# Mutating a minibinder against a Timonella SRPBCC protein

The surface this binder covers, on an SRPBCC domain-containing protein from Timonella senegalensis, is a patchwork of strands, helices and loops. The strands supply many hydrophobic side chains, while several of the loops are rich in acidic ones.

The target sequence: MSRTDTATRIVPAEAPQAFAALTSKDALETWLPPTGMTGKIEDFDASVGGGYRMTLTLDDESLATGKTNATQDVVNVKYLEIVENEKIVQGGSFETEDPSFADGMTMTWTLEPTRRGTQVTVRADNVPDAIDQEDHITGLNSSLDNLARYLGE

The starting design, a 92-residue minibinder: MSLKELKKEFIELLKRFREELKKHGKSFNLAVFPGFSGVSEAMLYIFMLRYMLKMLEEIPDSPEVRELRKKLEELLKKFEEYEEEQEKKEKQ

The two are predicted to dock like this:
Amino acid sequence: MSRTDTATRIVPAEAPQAFAALTSKDALETWLPPTGMTGKIEDFDASVGGGYRMTLTLDDESLATGKTNATQDVVNVKYLEIVENEKIVQGGSFETEDPSFADGMTMTWTLEPTRRGTQVTVRADNVPDAIDQEDHITGLNSSLDNLARYLGE
Amino acid sequence: MSLKELKKEFIELLKRFREELKKHGKSFNLAVFPGFSGVSEAMLYIFMLRYMLKMLEEIPDSPEVRELRKKLEELLKKFEEYEEEQEKKEKQ
């Protein structure tokens, strides 16, 4: 049985602004990386069949002594479906030799206008069992909170 | 114990963890898709440690794996205690 994890929140922006935050290189580099990490996007193409490659780095230089790659990983995101201002479907993969890891996982973002802003729902399908569900839902909610903070500036 | 000291322990254990996974044709990525962008830094490490511990359940048991699991569990507890202390300070 495939696992689905979902979170939803009203963000203080109109749907086009929320949509732009999901399809803009600078926005994604700003709001998406976790506290304590820096994200850099390469090969950015926000169209169906395109995507981006984000390198995530742990931020403490004292941690980089010894091995340079120990603190840095890459995620590849692909835009599978785009309905302007309404819906974005993304596939993601980690650069890994384990083919069962994150394979087939998708993220669906839906944007519904409301009187107080935009209701943003993120649904992750085919979530790996090794990712704790409570932790992942906490992460999805925290990402929506950060998106809301980014948009409310 | 400082967050910087805890992060150093994490990096040393992460190196050992990746070596153990590689013996079994597996790898680990620090990124969770999407990122955990709104959580505290300590919570990020807590989630990563729980994920690492869960992945260890999928590889064959050995003295090396048992020792690594114990060390990861000890570090997880230290991060949890650190996070609890930070939450108390925020409520003051």

The binder meets the target with two helices and the long loop between them. All structures and outcomes here are computed predictions, untested at the bench. Each mutant is built from the best design so far, the parent, and compared with it. Mutated positions always belong to the binder.

## R18M, L30H and K54D

R18 in helix 1 forms a salt bridge with target D73 and hydrogen bonds to the backbone of target A70. Loop residue L30 nestles among target M37, L58, T71 and D73, and K54 in helix 2 rests on target A130.

The combination is predicted to be strongly deleterious, with no reliable binding pose. Losing a salt bridge while adding an acid near an acidic loop may contribute.

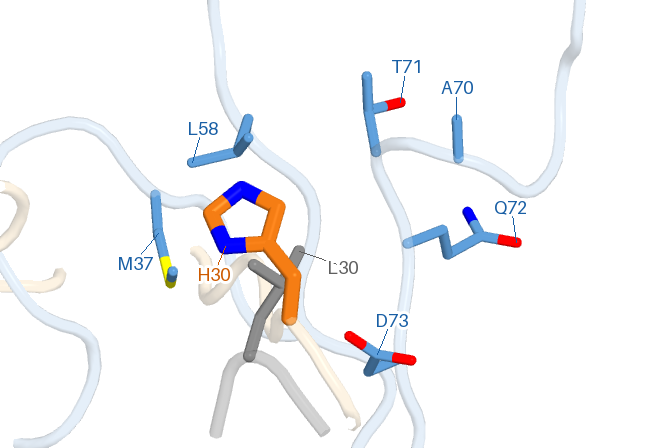
L30H on the parent's pose near target M37, L58 and D73, with the old side chain gray, the new one orange and target residues blue. Only one of the repeated predictions is pictured each time, with dashes for its possible hydrogen bonds; the text goes by what most predictions agree on, which may be fewer bonds.

## K4A, K7Y and F28Y

In helix 1, K4 grazes target D60 and S62, while K7 pairs with target D60 and touches target L63. Loop residue F28 brushes target D73.

Predicted affinity falls sharply, and the binder's placement becomes uncertain. The charge on K7 is a plausible loss, since the other two residues contribute little contact.

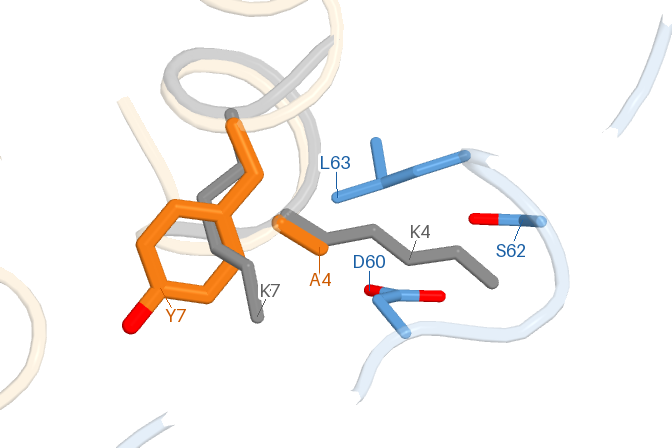
K7Y and K4A on the parent's pose, beside target D60, S62 and L63.

## K7L, F36L and R50P

K7 and helix 2's R50 form salt bridges with target D60 and D135, respectively. Loop residue F36 lies against target H136 and G139.

This mutant is expected to be a much weaker binder and has no dependable pose. Both charges disappear, and proline probably distorts helix 2.

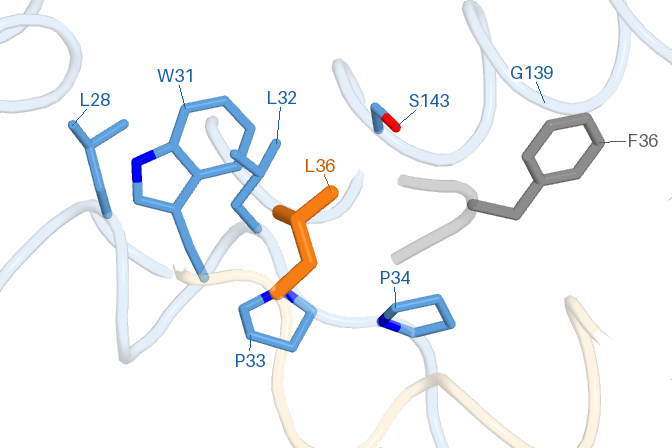
F36L on the parent's pose, with target W31, L32, G139 and S143.

## K8L, L14M and K54F

In helix 1, K8 touches target L63 and L14 just reaches target A70. K54 sits against target A130.

The change is computed to be highly unfavorable. With no trustworthy pose to inspect, the contacts cannot explain why.

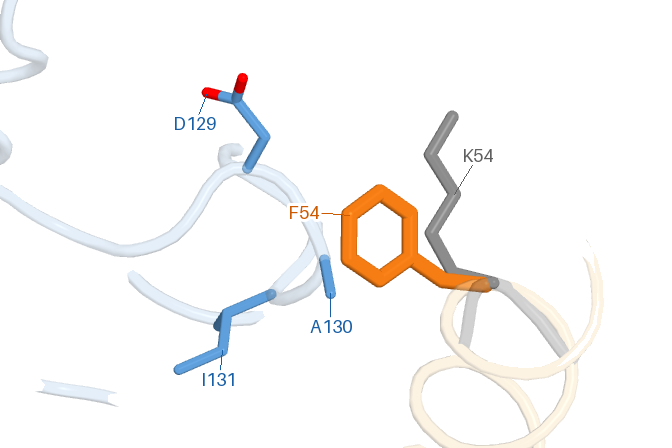
K54F on the parent's pose, beside target D129, A130 and I131.

## K7S, K26R and S37A

K7 pairs with target D60, and loop residue K26 skims target D98. Farther along the loop, S37 hydrogen bonds to the backbone of target W31 and touches target L32 and N146.

Predicted affinity drops steeply, leaving no convincing pose. Alanine lacks serine's hydroxyl and K7 again loses its charge, so either could be responsible.

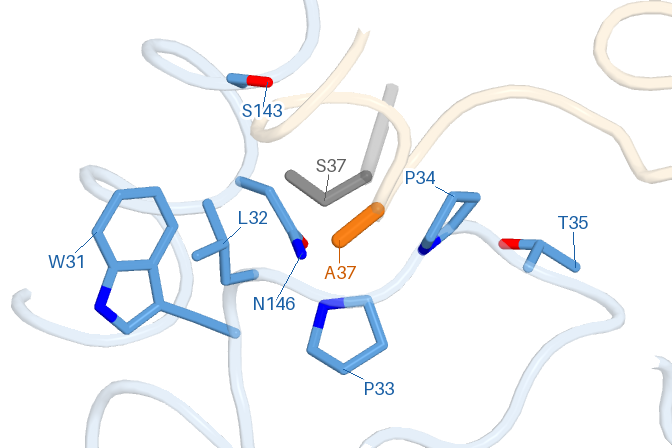
S37A on the parent's pose, near target W31, L32 and N146.

## K26I, P34M and G35F

All three positions lie in the loop. K26 and P34 make glancing contact with target D98 and L32, respectively, and the G35 backbone hydrogen bonds to target S143.

The set is predicted to be strongly beneficial and becomes the parent. M34 packs against target L32 and V75, while F35 keeps the backbone bond and reaches target L32, M107 and W109. Binder K7 also gains a hydrogen bond to the backbone of target D59. Since I26 remains peripheral, covering the hydrophobic patch is the likely benefit, although no mutation is tested alone.

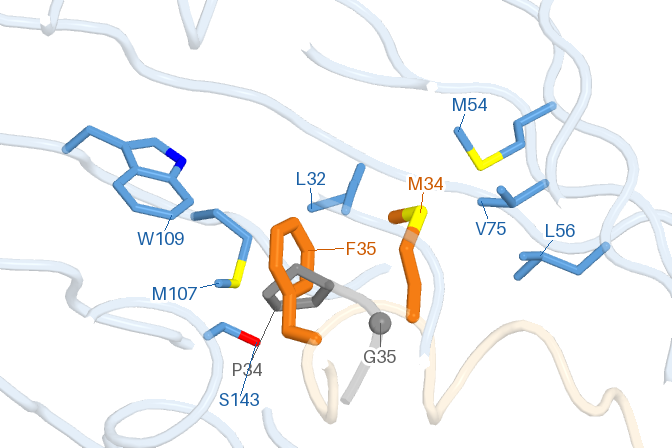
G35F and P34M among target L32, V75, M107 and W109.

## A31I, F36Y and R50Y

Loop residue A31 fits against target V75 and F94. F36 touches target D135, H136 and G139, and R50 pairs with that same aspartate.

A far weaker binder is expected, and no pose is reliable. Isoleucine may crowd a site suited to alanine, and tyrosine cannot replace the R50 salt bridge.

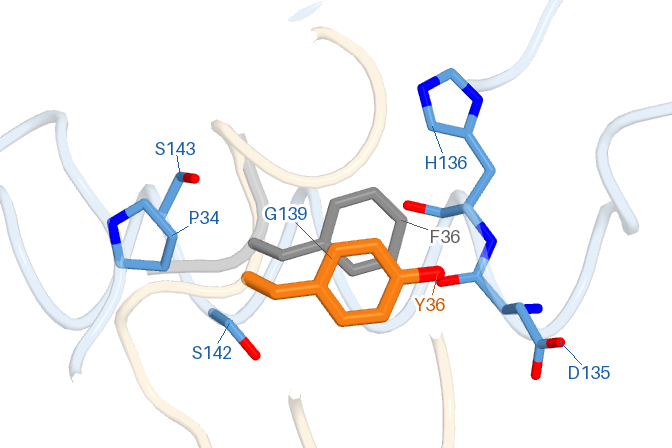
F36Y on the parent's pose, near target D135, H136 and G139.

## S27M, N29H and G38M

In the loop, N29 touches target D73 and F94 and hydrogen bonds to the target backbone at V74 and E95. S27 grazes target T96 and D98, and G38 skims target S142, N146 and R149.

These mutations are computed to be very unfavorable. The binder shifts: M27 and H29 engage target T96, and the M38 backbone bonds to target T35. Those gains apparently cannot offset losing N29's hydrogen bonds and binder R18's salt bridge.

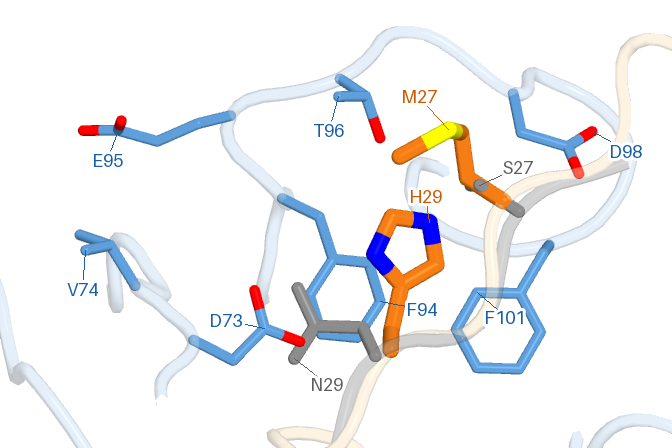
N29H and S27M near target V74, F94, E95 and T96.

## Y45L, F47Q and M48L

On helix 2, F47 leans on target D135 and T138. Y45 and M48 lightly touch target L58, and M48 also brushes target M37.

Predicted affinity falls. L45 now packs against target L58, but binder L30 loses that contact and Q47 no longer reaches target T138. Glutamine may cover the target helix less well than an aromatic ring.

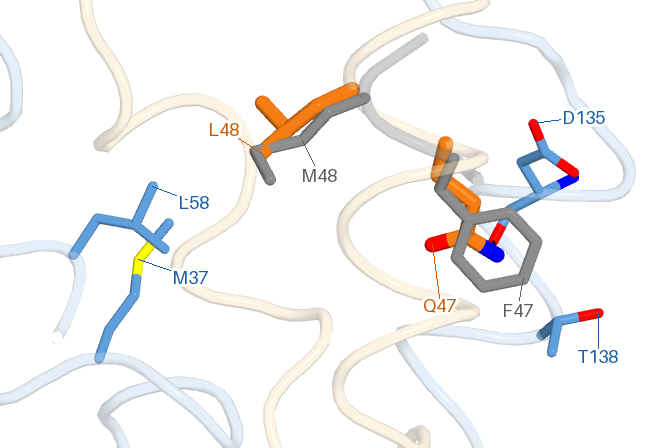
F47Q and M48L with target M37, L58, D135 and T138.

## N29I, M34V and K54F

N29 hydrogen bonds to the target backbone, M34 lies on target L32 and V75, and K54 meets target A130.

The trio is predicted to be strongly deleterious. I29 packs against target D73, F94 and T96 but cannot make asparagine's hydrogen bonds, a likely cost. V34 trades target V75 for L56, and F54 still touches only target A130.

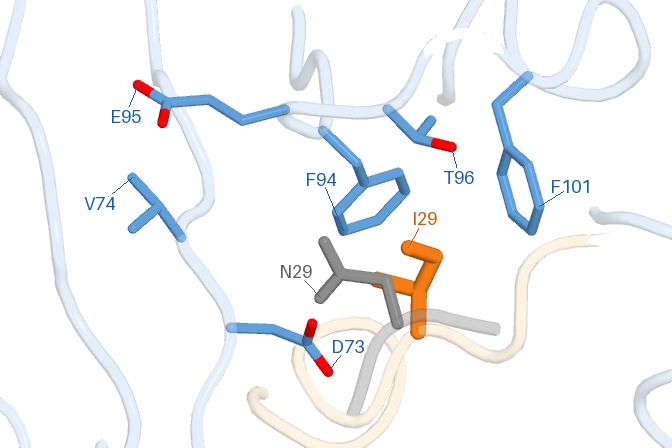
N29I beside target D73, V74, F94 and T96.

## K4R, I26V and M34E

In this parent, K4 forms a salt bridge with target E61, I26 grazes target D98, and M34 covers target L32 and V75.

Computed affinity falls a long way, with no credible pose. The likeliest culprit is glutamate, whose charge is costly to bury against hydrophobic side chains.

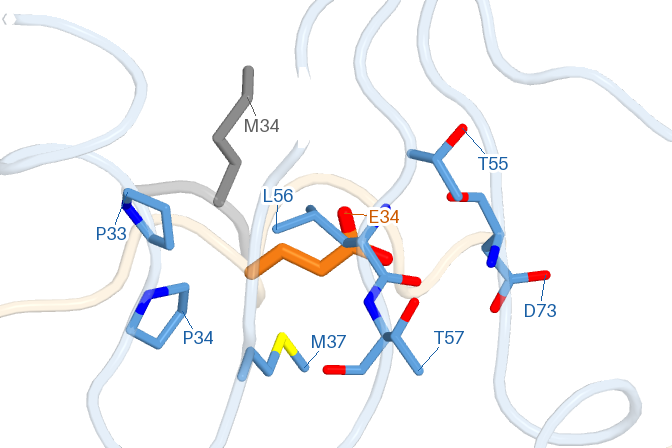
M34E on the parent's pose, with target M37, L56 and D73.

## S27T, A31N and F35Y

S27 skims target T96 and D98, A31 contacts target V75 and F94, and F35 sits against target L32, M107 and W109.

The mutant is expected to bind much more weakly. It adopts a different pose, with both N31 and Y35 hydrogen bonding to target H136. The original hydrophobic sites may accommodate these polar groups poorly.

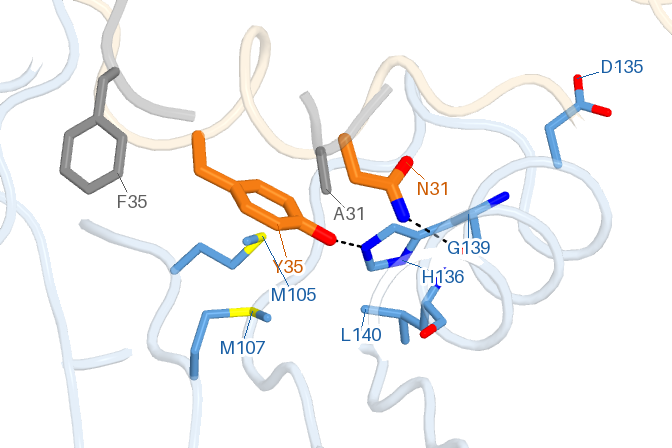
F35Y and A31N near target M105, M107 and H136, with the parent laid onto the mutant's pose.

## F17T, K54R and E58K

Neither F17 in helix 1 nor E58 in helix 2 has a lasting target contact. K54 touches target A130.

Predicted affinity rises, and this mutant becomes the parent. R54 keeps the old contact and adds a salt bridge to target D132, K58 pairs with target D129, and T17 stays out of the interface. Better charge matching with this acidic loop probably explains the gain, consistent with the poor showing of mutants carrying aspartate or phenylalanine at position 54.

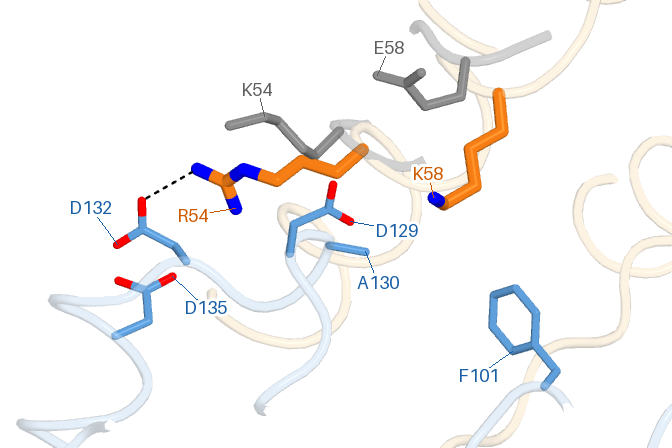
K54R and E58K beside target D129, A130 and D132.

## L14A, L44M and R50D

L14 brushes target L58 and A70. On helix 2, L44 contacts target P34 and M37, and R50 pairs with target D135.

The result is computed to be highly unfavorable. A14 loses touch with the target, M44 gives up target M37, and binder K22 loses its salt bridge to target E97. D50 also sits close to target D135, probably turning attraction into repulsion.

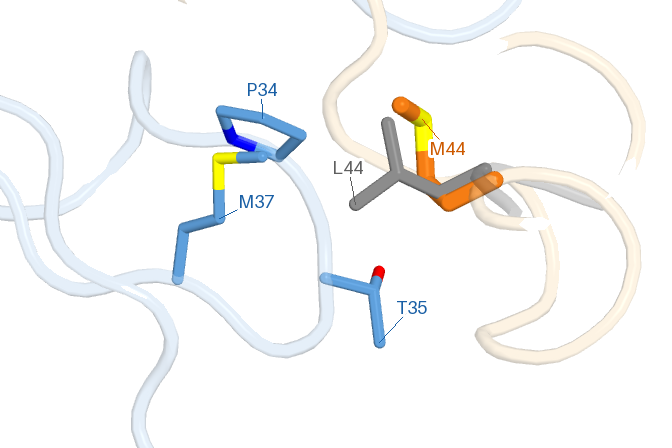
L44M near target P34, T35 and M37.

## I11V, F35E and S37P

I11 in helix 1 touches target L63 and T71, and F35 covers the hydrophobic patch. S37 hydrogen bonds to target W31 and S143.

These changes are predicted to be severely deleterious. V11 retains only target T71, and E35 keeps its backbone bond but none of the ring's packing. P37 packs against the target without serine's hydrogen bonds. A poorly anchored loop is the likely cause.

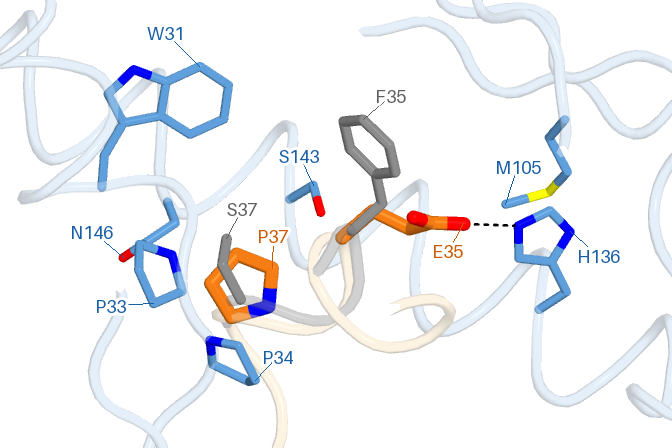
S37P and F35E with target W31, H136, S143 and N146.

## What this target wants

The best design combines K26I, P34M and G35F with F17T, K54R and E58K. Its interface is confidently modelled, and it is expected to be a much stronger binder than the starting design.

Its sequence: MSLKELKKEFIELLKRTREELKKHGISFNLAVFMFFSGVSEAMLYIFMLRYMLRMLEKIPDSPEVRELRKKLEELLKKFEEYEEEQEKKEKQ

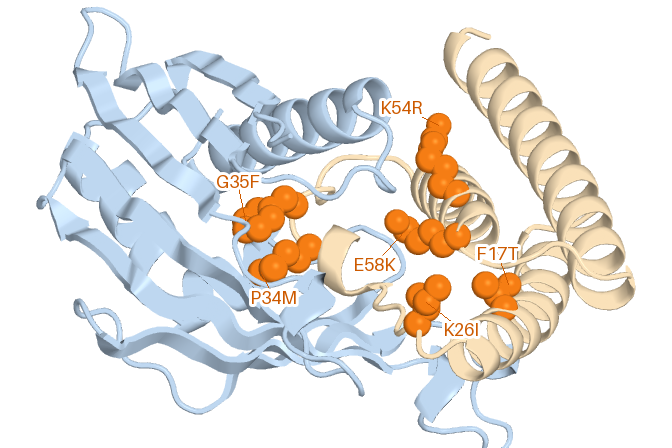
The final complex, with the target pale blue, the binder pale orange and side chains that differ from the start shown as orange spheres.

Because mutations come in groups, preferences at single positions are inferences. In the binder's loop, the predictions favor methionine at 34 and phenylalanine at 35, covering target L32, V75, M107 and W109. Around them, they favor keeping a small alanine at 31, phenylalanine at 36, and the hydrogen bonding side chains of N29 and S37.

On the helices, the predictions favor hydrophobic packing from binder I11, L44 and F47, together with positive charges facing the target's acids. Binder R18, K22, R50, R54 and K58 pair with target D73, E97, D135, D132 and D129, respectively, and lysine also appears worth keeping at binder position 7. The predictions disfavor acidic or polar groups on the hydrophobic patch, acids beside the target's aspartates, and substitutions that strip the loop of its hydrogen bonds.